The target is an anti-sigma factor antagonist from Planctomycetota, or possibly one domain of it.

Target sequence: MTERQHIVVTIIGELANVRFVDKRITDSANIEDLGEELFSLVTQDRMKHILLNFLGVEFMSSAALNKLITLDKKVKEVGGILRLCCLKDEIMEVFVLTRLNRVFDIRKTEAEALRAFGAES

Starting binder sequence: NEEEDEEEDEKIIELGPKVLEAALRLLVEAGRKGKVSEKIVEEAMEIIALANISALSRYLLGELSVEEAKKAYARVSREARRQARKLRRMAKSQ

Backbone model:
Amino acid sequence: MTERQHIVVTIIGELANVRFVDKRITDSANIEDLGEELFSLVTQDRMKHILLNFLGVEFMSSAALNKLITLDKKVKEVGGILRLCCLKDEIMEVFVLTRLNRVFDIRKTEAEALRAFGAES
Amino acid sequence: NEEEDEEEDEKIIELGPKVLEAALRLLVEAGRKGKVSEKIVEEAMEIIALANISALSRYLLGELSVEEAKKAYARVSREARRQARKLRRMAKSQ
Repeated sequence: MTERQHIVVTIIGELANVRFVDKRITDSANIEDLGEELFSLVTQDRMKHILLNFLGVEFMSSAALNKLITLDKKVKEVGGILRLCCLKDEIMEVFVLTRLNRVFDIRKTEAEALRAFGAES
Repeated sequence: NEEEDEEEDEKIIELGPKVLEAALRLLVEAGRKGKVSEKIVEEAMEIIALANISALSRYLLGELSVEEAKKAYARVSREARRQARKLRRMAKSQ
């Protein structure tokens, strides 16, 4: 596949601003494809700054969470920054339960996250 | 006060070894009773996967050693996957 099917990427300077296509990120085959699309931002597009915007995402399985952890590792390996934003309360509860809210830099809104990237002074 | 805050923290459900063992116990008990559904297996495996993620997070945060996180959780996870495969085969062959 030459085009991404599970994410939509908007480039803002050096930032990859990512939205998810699916409301429910649960099917194992789709999650493997999603993971490859996310990792390609780092491995192919050489992006170091990534914002994952979860607006519209209603459910994520553990397999999807593992892909996010792997992405975070890949971004850190190239000296980059990964941020998340717009998590629904239900998804945030899973992040709290798994302590991922402490691992990831999570912002409430996209505007807040974009300001964090823009405030690199 | 701090004692009450610590008690509240202890009441928060932690996805760790006890939860992982409980999920494995559910899989074993389902196999013993012969009442297996794909949904029960999927739910138990999801809980186990979330517990493993919690262990990984605790390692990343410096709360667990790498050996504690890898050895204990990997072994239980392998056994849970083995039990899940066994139960799925039983469900298909009925």

All structures here are computer models, and each effect on binding is a prediction from scoring them, not a measurement.

The first round makes the substitution S57T in the binder's second helix, where the serine hydrogen-bonds to the backbone of target T98 and rests against target R99. Predicted affinity decreases. Threonine keeps the hydrogen bond but lies against target L100 and V103 instead of R99. Its branch close to the backbone may be awkward in this helical position. The starting design remains the running best.

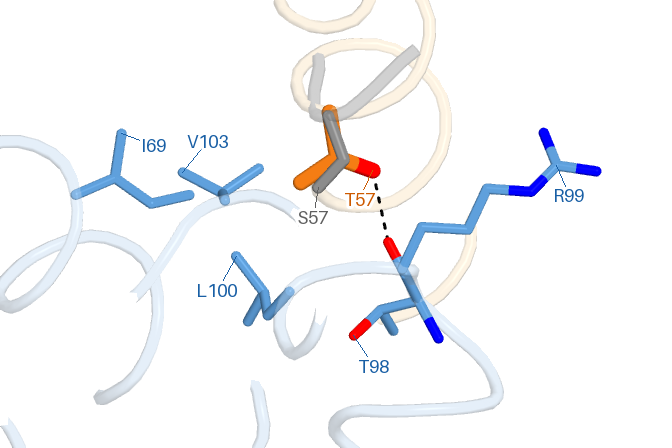
S57T near target T98, R99, L100 and V103, with the old side chain in gray, the new one in orange and target residues in blue. Only one of the repeated predictions is pictured each time, with dashes for its possible hydrogen bonds; the text counts only contacts that most of the models share.

Round 2 tests E63N in a binder loop, where the glutamate forms salt bridges with target R99 and R102. Predicted binding is much weaker, and the variant cannot be placed reliably on the target. Asparagine is shorter and neutral, so the likely cost is the lost attraction to the arginines.

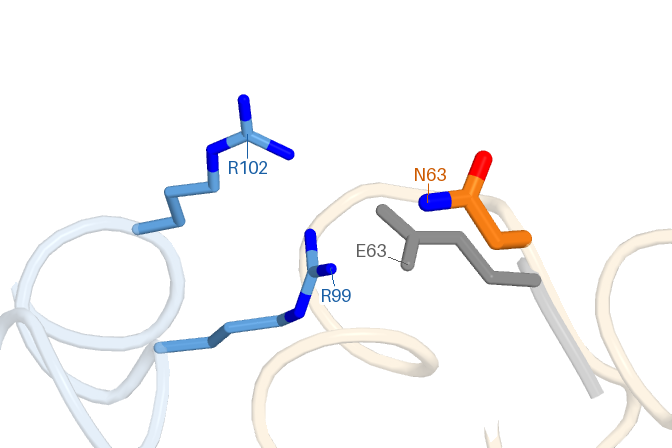
E63N, laid onto the earlier design's pose, with target R99 and R102.

Round 3 combines L20D, S57A and R58D. Binder L20, in the first helix, has no consistent target contact, S57 bonds to the backbone of target T98, and binder R58 lies against target R99 despite their shared positive charge. The combination scores below the running best. Its modelled position is uncertain, and the loss cannot be assigned to any one substitution.

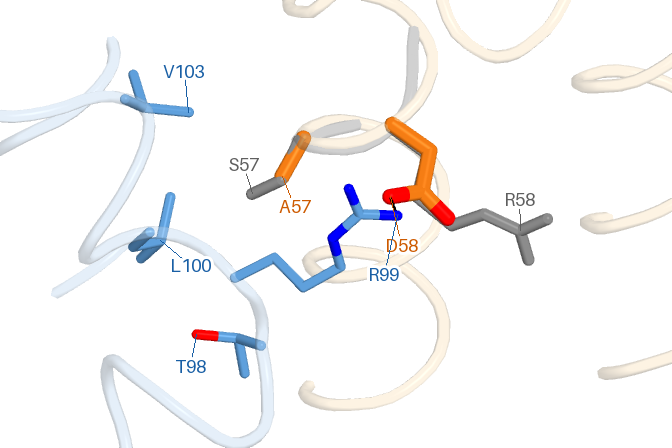
S57A and R58D near target T98, R99, L100 and V103.

In round 4, I53Q replaces a second-helix isoleucine nestled among target S62, L65, N66, T98 and L100. Predicted affinity falls sharply, and no dependable binding arrangement emerges. Glutamine probably suits the site poorly because its polar amide would be buried beside the target's leucines, with few ways to replace its hydrogen bonds to water. The substitution is dropped.

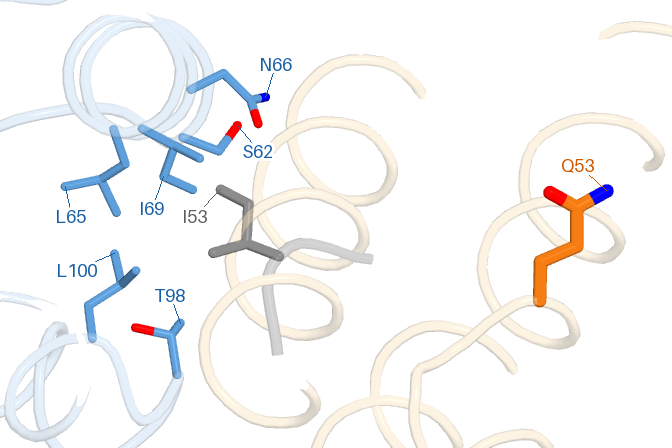
I53Q, laid onto the earlier design's pose, among target S62, L65, N66, I69, T98 and L100.

Round 5 tries E46M, earlier in the same helix. The glutamate hydrogen-bonds to both the side chain and the backbone of target S62. The substitution is predicted to be severely damaging, and the model leaves the binder's placement in doubt. Methionine has a similar reach but no carboxylate, so the loss of these polar contacts is a plausible cause.

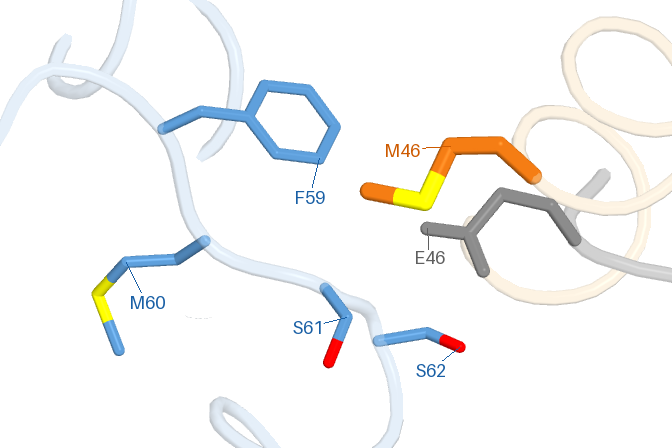
E46M beside target F59, M60, S61 and S62.

One helical turn along, round 6 introduces L50A at a leucine that touches target S62 and T98. The variant scores far below the running best and has no trustworthy bound structure. Alanine fits helices well, so the more likely problem is a gap where the leucine's nonpolar bulk met the target.

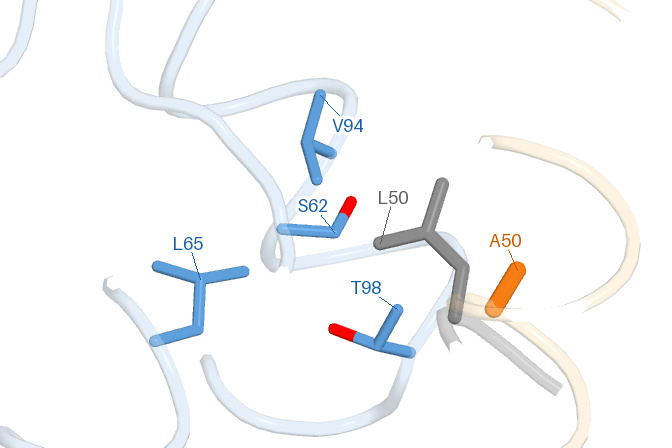
L50A with target S62, L65, V94 and T98.

Round 7 brings together A49F, S57Y and E63D. Binder A49 only grazes target S62, S57 bonds to the backbone of target T98, and E63 pairs with target R99 and R102. Predicted affinity is much lower, and the model does not settle on a docking position. The aromatic rings could crowd the interface, or the shorter aspartate could fall short of the arginines, but these possibilities are not separated.

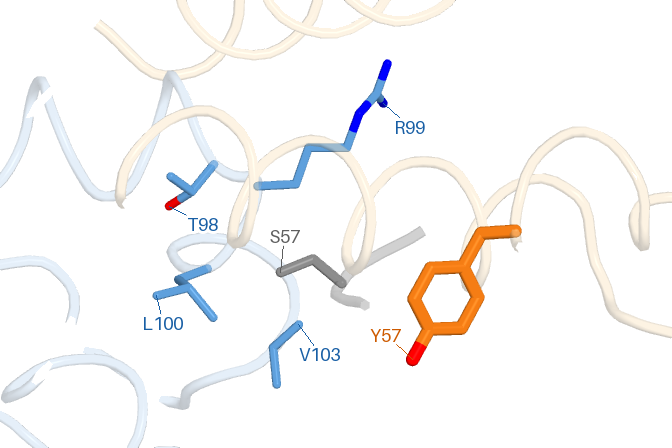
S57Y, laid onto the earlier design's pose, near target T98, R99, L100 and V103.

Round 8 makes L61Q near the end of the binder's second helix, where the leucine sits against target R99, R102 and V103. Predicted binding is far weaker, with no reliable model of the complex. Arginine has a hydrocarbon stem beneath its charged tip, and together with valine these stems offer a nonpolar surface. Glutamine probably matches that surface less well in both shape and polarity.

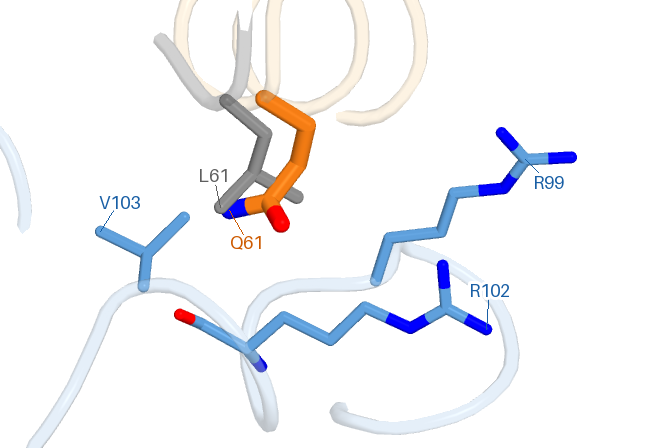
L61Q beside target R99, R102 and V103.

Round 9 replaces the same leucine with phenylalanine, L61F, facing the same target arginines and valine. Predicted affinity decreases greatly, and the bound arrangement is again unresolved. Nonpolar character alone is evidently not enough, and a broad, flat ring may not fit where the compact leucine does. The starting design is still the running best.

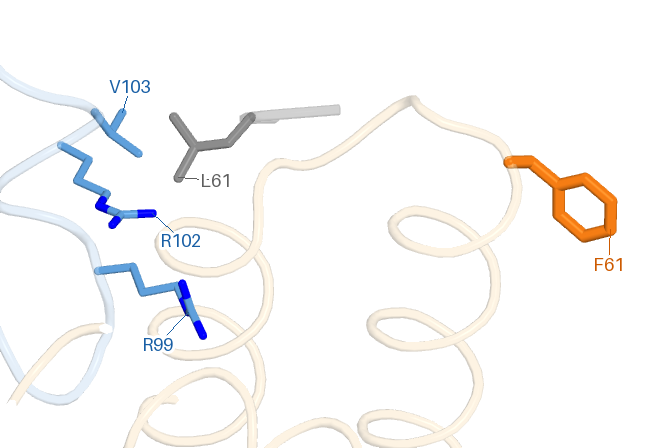
L61F, laid onto the earlier design's pose, with target R99, R102 and V103.

Round 10 combines P17E, A49G and S57A. Binder P17, in the first helix, makes no lasting contact, A49 brushes target S62, and S57 meets target T98 and R99. Predicted affinity increases, and all three substitutions enter the running best. E17 forms a salt bridge with target K67, G49 still only brushes S62, and A57 stays against R99 without the serine's hydrogen bond. Elsewhere, binder D9 pairs with target K73, binder L20 reaches target N66, and binder I53 reaches target I69. The new charge pairs may help, as may removing a proline from a helix, though no substitution can be credited alone.

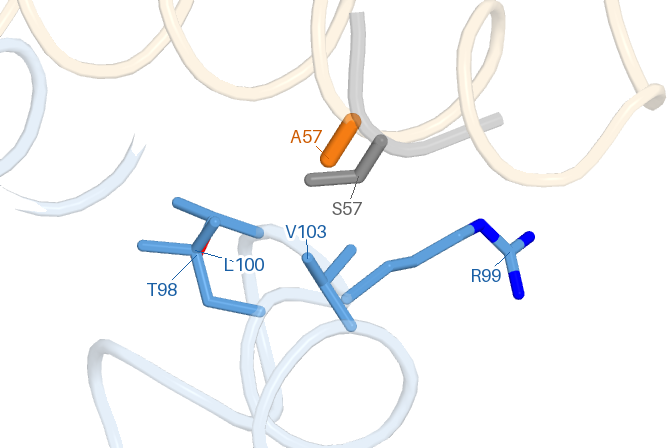
S57A near target T98, R99, L100 and V103.

From this design, round 11 tests G49R, L60A and L61F. Binder G49 and L60 make only glancing contact with target S62 and I69, respectively, while L61 lies against target R99, R102 and V103. The set is predicted to be highly damaging and yields no credible placement. L61F was already costly alone and could account for this, leaving the effects of the other two unknown.

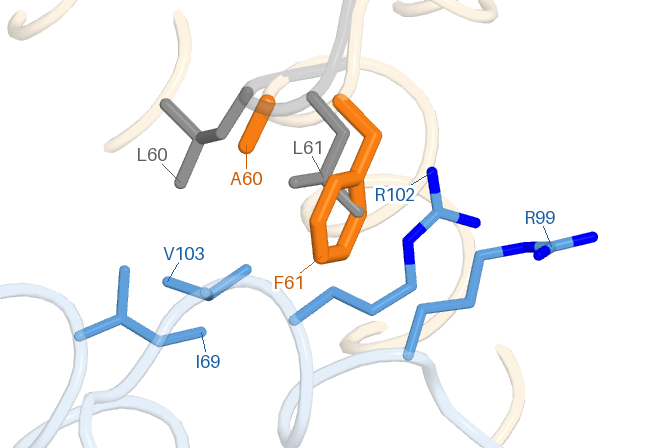
L61F and L60A, laid onto the earlier design's pose, with target I69, R99, R102 and V103.

Round 12 applies E46D, G49L and A57D. Binder E46 now touches target F59 and bonds to the backbone of target S62, G49 skims S62, and A57 adjoins target R99. This variant scores far below the running best, and its position on the target is unclear. A shortened acid at 46, added bulk at 49 or a charge near the target's nonpolar residues at 57 could each contribute.

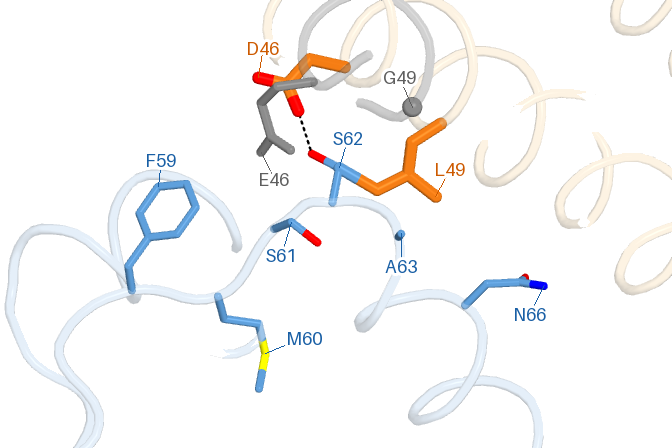
E46D and G49L beside target F59, S62, A63 and N66.

Round 13 makes the single substitution A57M, at the alanine touching target R99. It is predicted to be tolerated, with essentially unchanged affinity. Methionine spreads across target I69, T98, R99, L100 and V103, and binder E46 gains contact with target S62. However, binder D9 and I13 lose their contacts with target K73, and binder E10 moves away from the like-charged target E77. The position accommodates a long, flexible side chain, but local gains may be offset along the first helix. The running best keeps alanine.

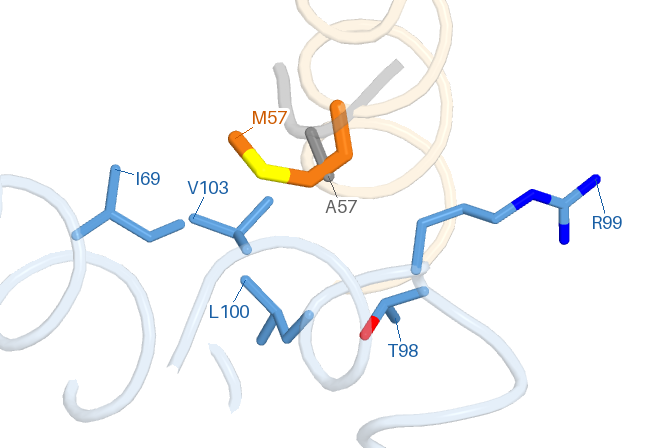
A57M with target I69, T98, R99, L100 and V103.

Round 14 reverses a charge with E63R, at the loop glutamate paired with target R99 and R102. Predicted affinity is far lower. The new arginine sits close to these positive residues, while binder L61 loses contact with target R99 and binder L20 with target N66. Repulsion has probably replaced attraction. Together with E63N, this points to a need for negative charge here.

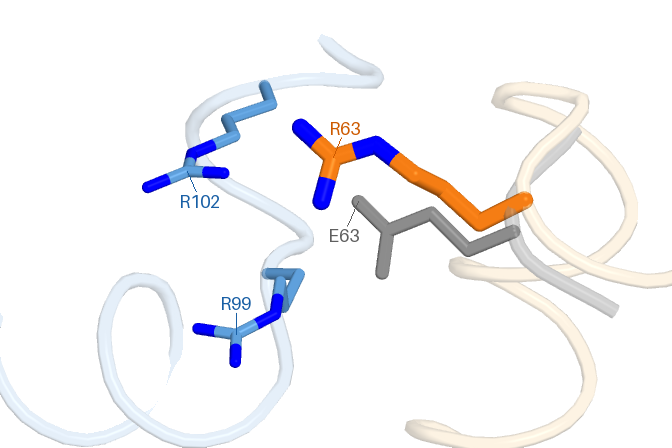
E63R facing target R99 and R102.

Round 15 tries L61M at the leucine lying across target R99, R102 and V103. Predicted binding is much weaker. Methionine retains only the contact with R102, and binder E63 loses its salt bridge to that arginine. Since glutamine, phenylalanine and methionine all fare badly, leucine's particular branched shape seems to matter, perhaps partly by holding the arginines where E63 can reach them.

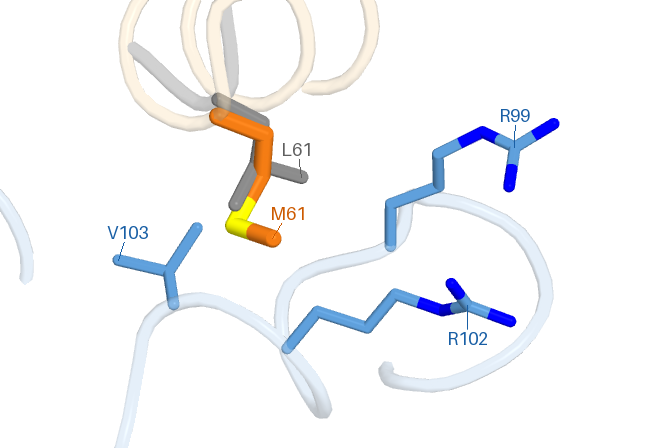
L61M beside target R99, R102 and V103.

In round 16, N52Q lengthens a second-helix asparagine that has no persistent contact with the target. The substitution is predicted to be advantageous and joins the running best. Q52 hydrogen-bonds to target N66, probably because its extra methylene brings the amide within reach. Nearby, binder E17 gains contact with N66, and binder L20 shifts from N66 to target S62. The improvement comes even though binder E46 loses its bond to the S62 backbone and binder I53 loses touch with target I69.

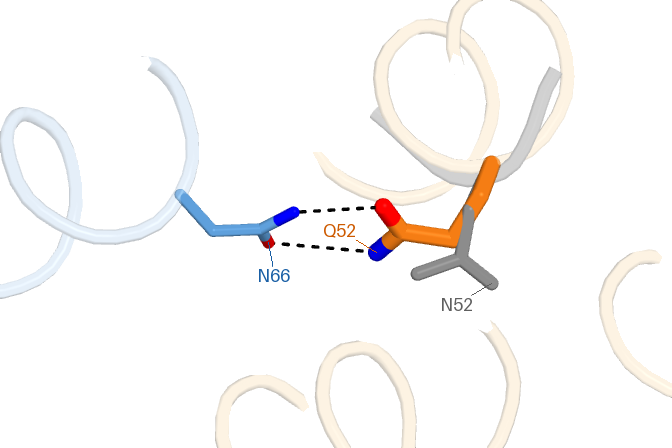
N52Q with target N66.

Round 17 tests L20D alone, at the first-helix leucine that now rests against target S62. Predicted affinity is higher, and the aspartate is carried forward. D20 hydrogen-bonds to S62, while binder L50 gains contact with target V94 and binder S54 with target T98. A carboxylate plausibly suits this polar spot better than a hydrocarbon does. The same substitution was part of the lower-scoring set in round 3, so its value may depend on the surrounding sequence, or its companions may have masked it.

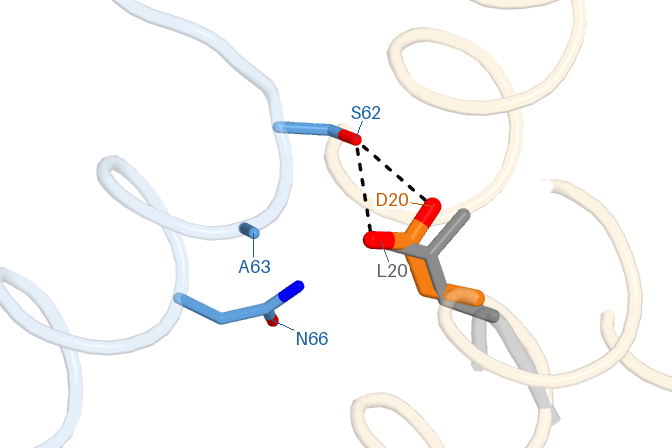
L20D beside target S62, A63 and N66.

Round 18 combines E29K in the binder's first helix with E42L and M45I in its second. None of the original residues touches the target consistently. The variant scores below the running best and is set aside. The replacements make no regular target contact either, so the interface contacts do not explain the decrease.

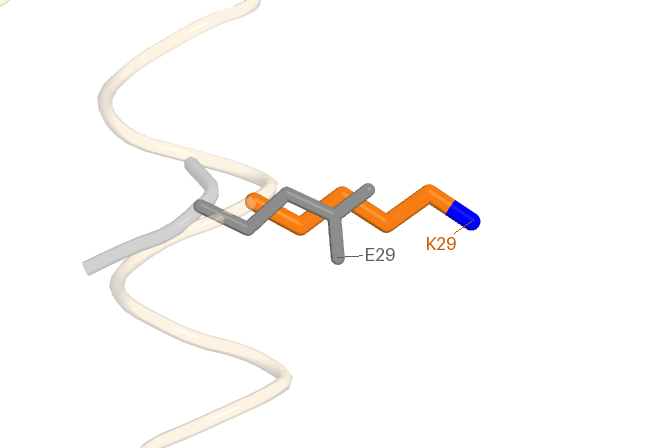
E29K, with no target residue close enough to be drawn.

The best design overall is the one from round 17, carrying P17E, L20D, A49G, N52Q and S57A. Its predicted affinity is far higher than that of the starting binder, and its interface is modelled with confidence.

Final binder sequence: NEEEDEEEDEKIIELGEKVDEAALRLLVEAGRKGKVSEKIVEEAMEIIGLAQISALARYLLGELSVEEAKKAYARVSREARRQARKLRRMAKSQ

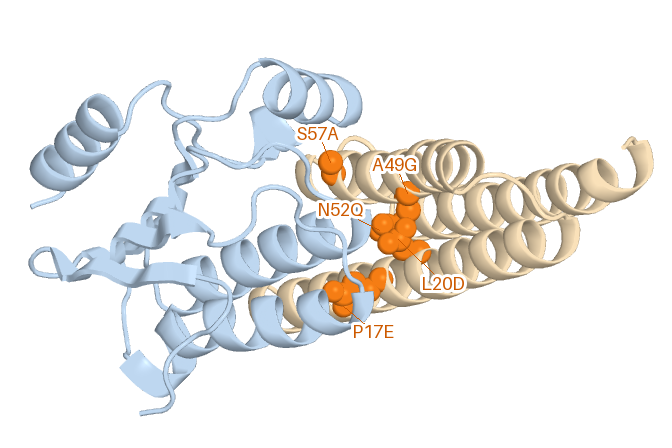
The final complex, with the target in pale blue, the binder in pale orange and side chains that differ from the start as orange spheres.

Against this target, the predictions favor a nonpolar core on the binder's second helix. L50 covers target V94 and T98, I53 fits beside target L65 and L100, and L61 lies across target R99, R102 and V103, with binder S54 and L56 adding contact. Shrinking position 50, making 53 polar or replacing leucine at 61, even with another nonpolar residue, is disfavored. Binder position 57 takes alanine or methionine about equally well, whereas threonine scores below serine.

Around that core, the predictions favor polar side chains with matching charge and reach. Binder E63 pairs with target R99 and R102, and a neutral or positive replacement is to be avoided. Glutamine at binder position 52 reaches target N66, and aspartate at 20 bonds to target S62. Binder D9 and E17 meet target K73 and K67, although neither was tested alone. Glutamate is also the safer choice at binder position 46, where methionine was predicted to be very costly, even though E46 makes no steady contact in the final model.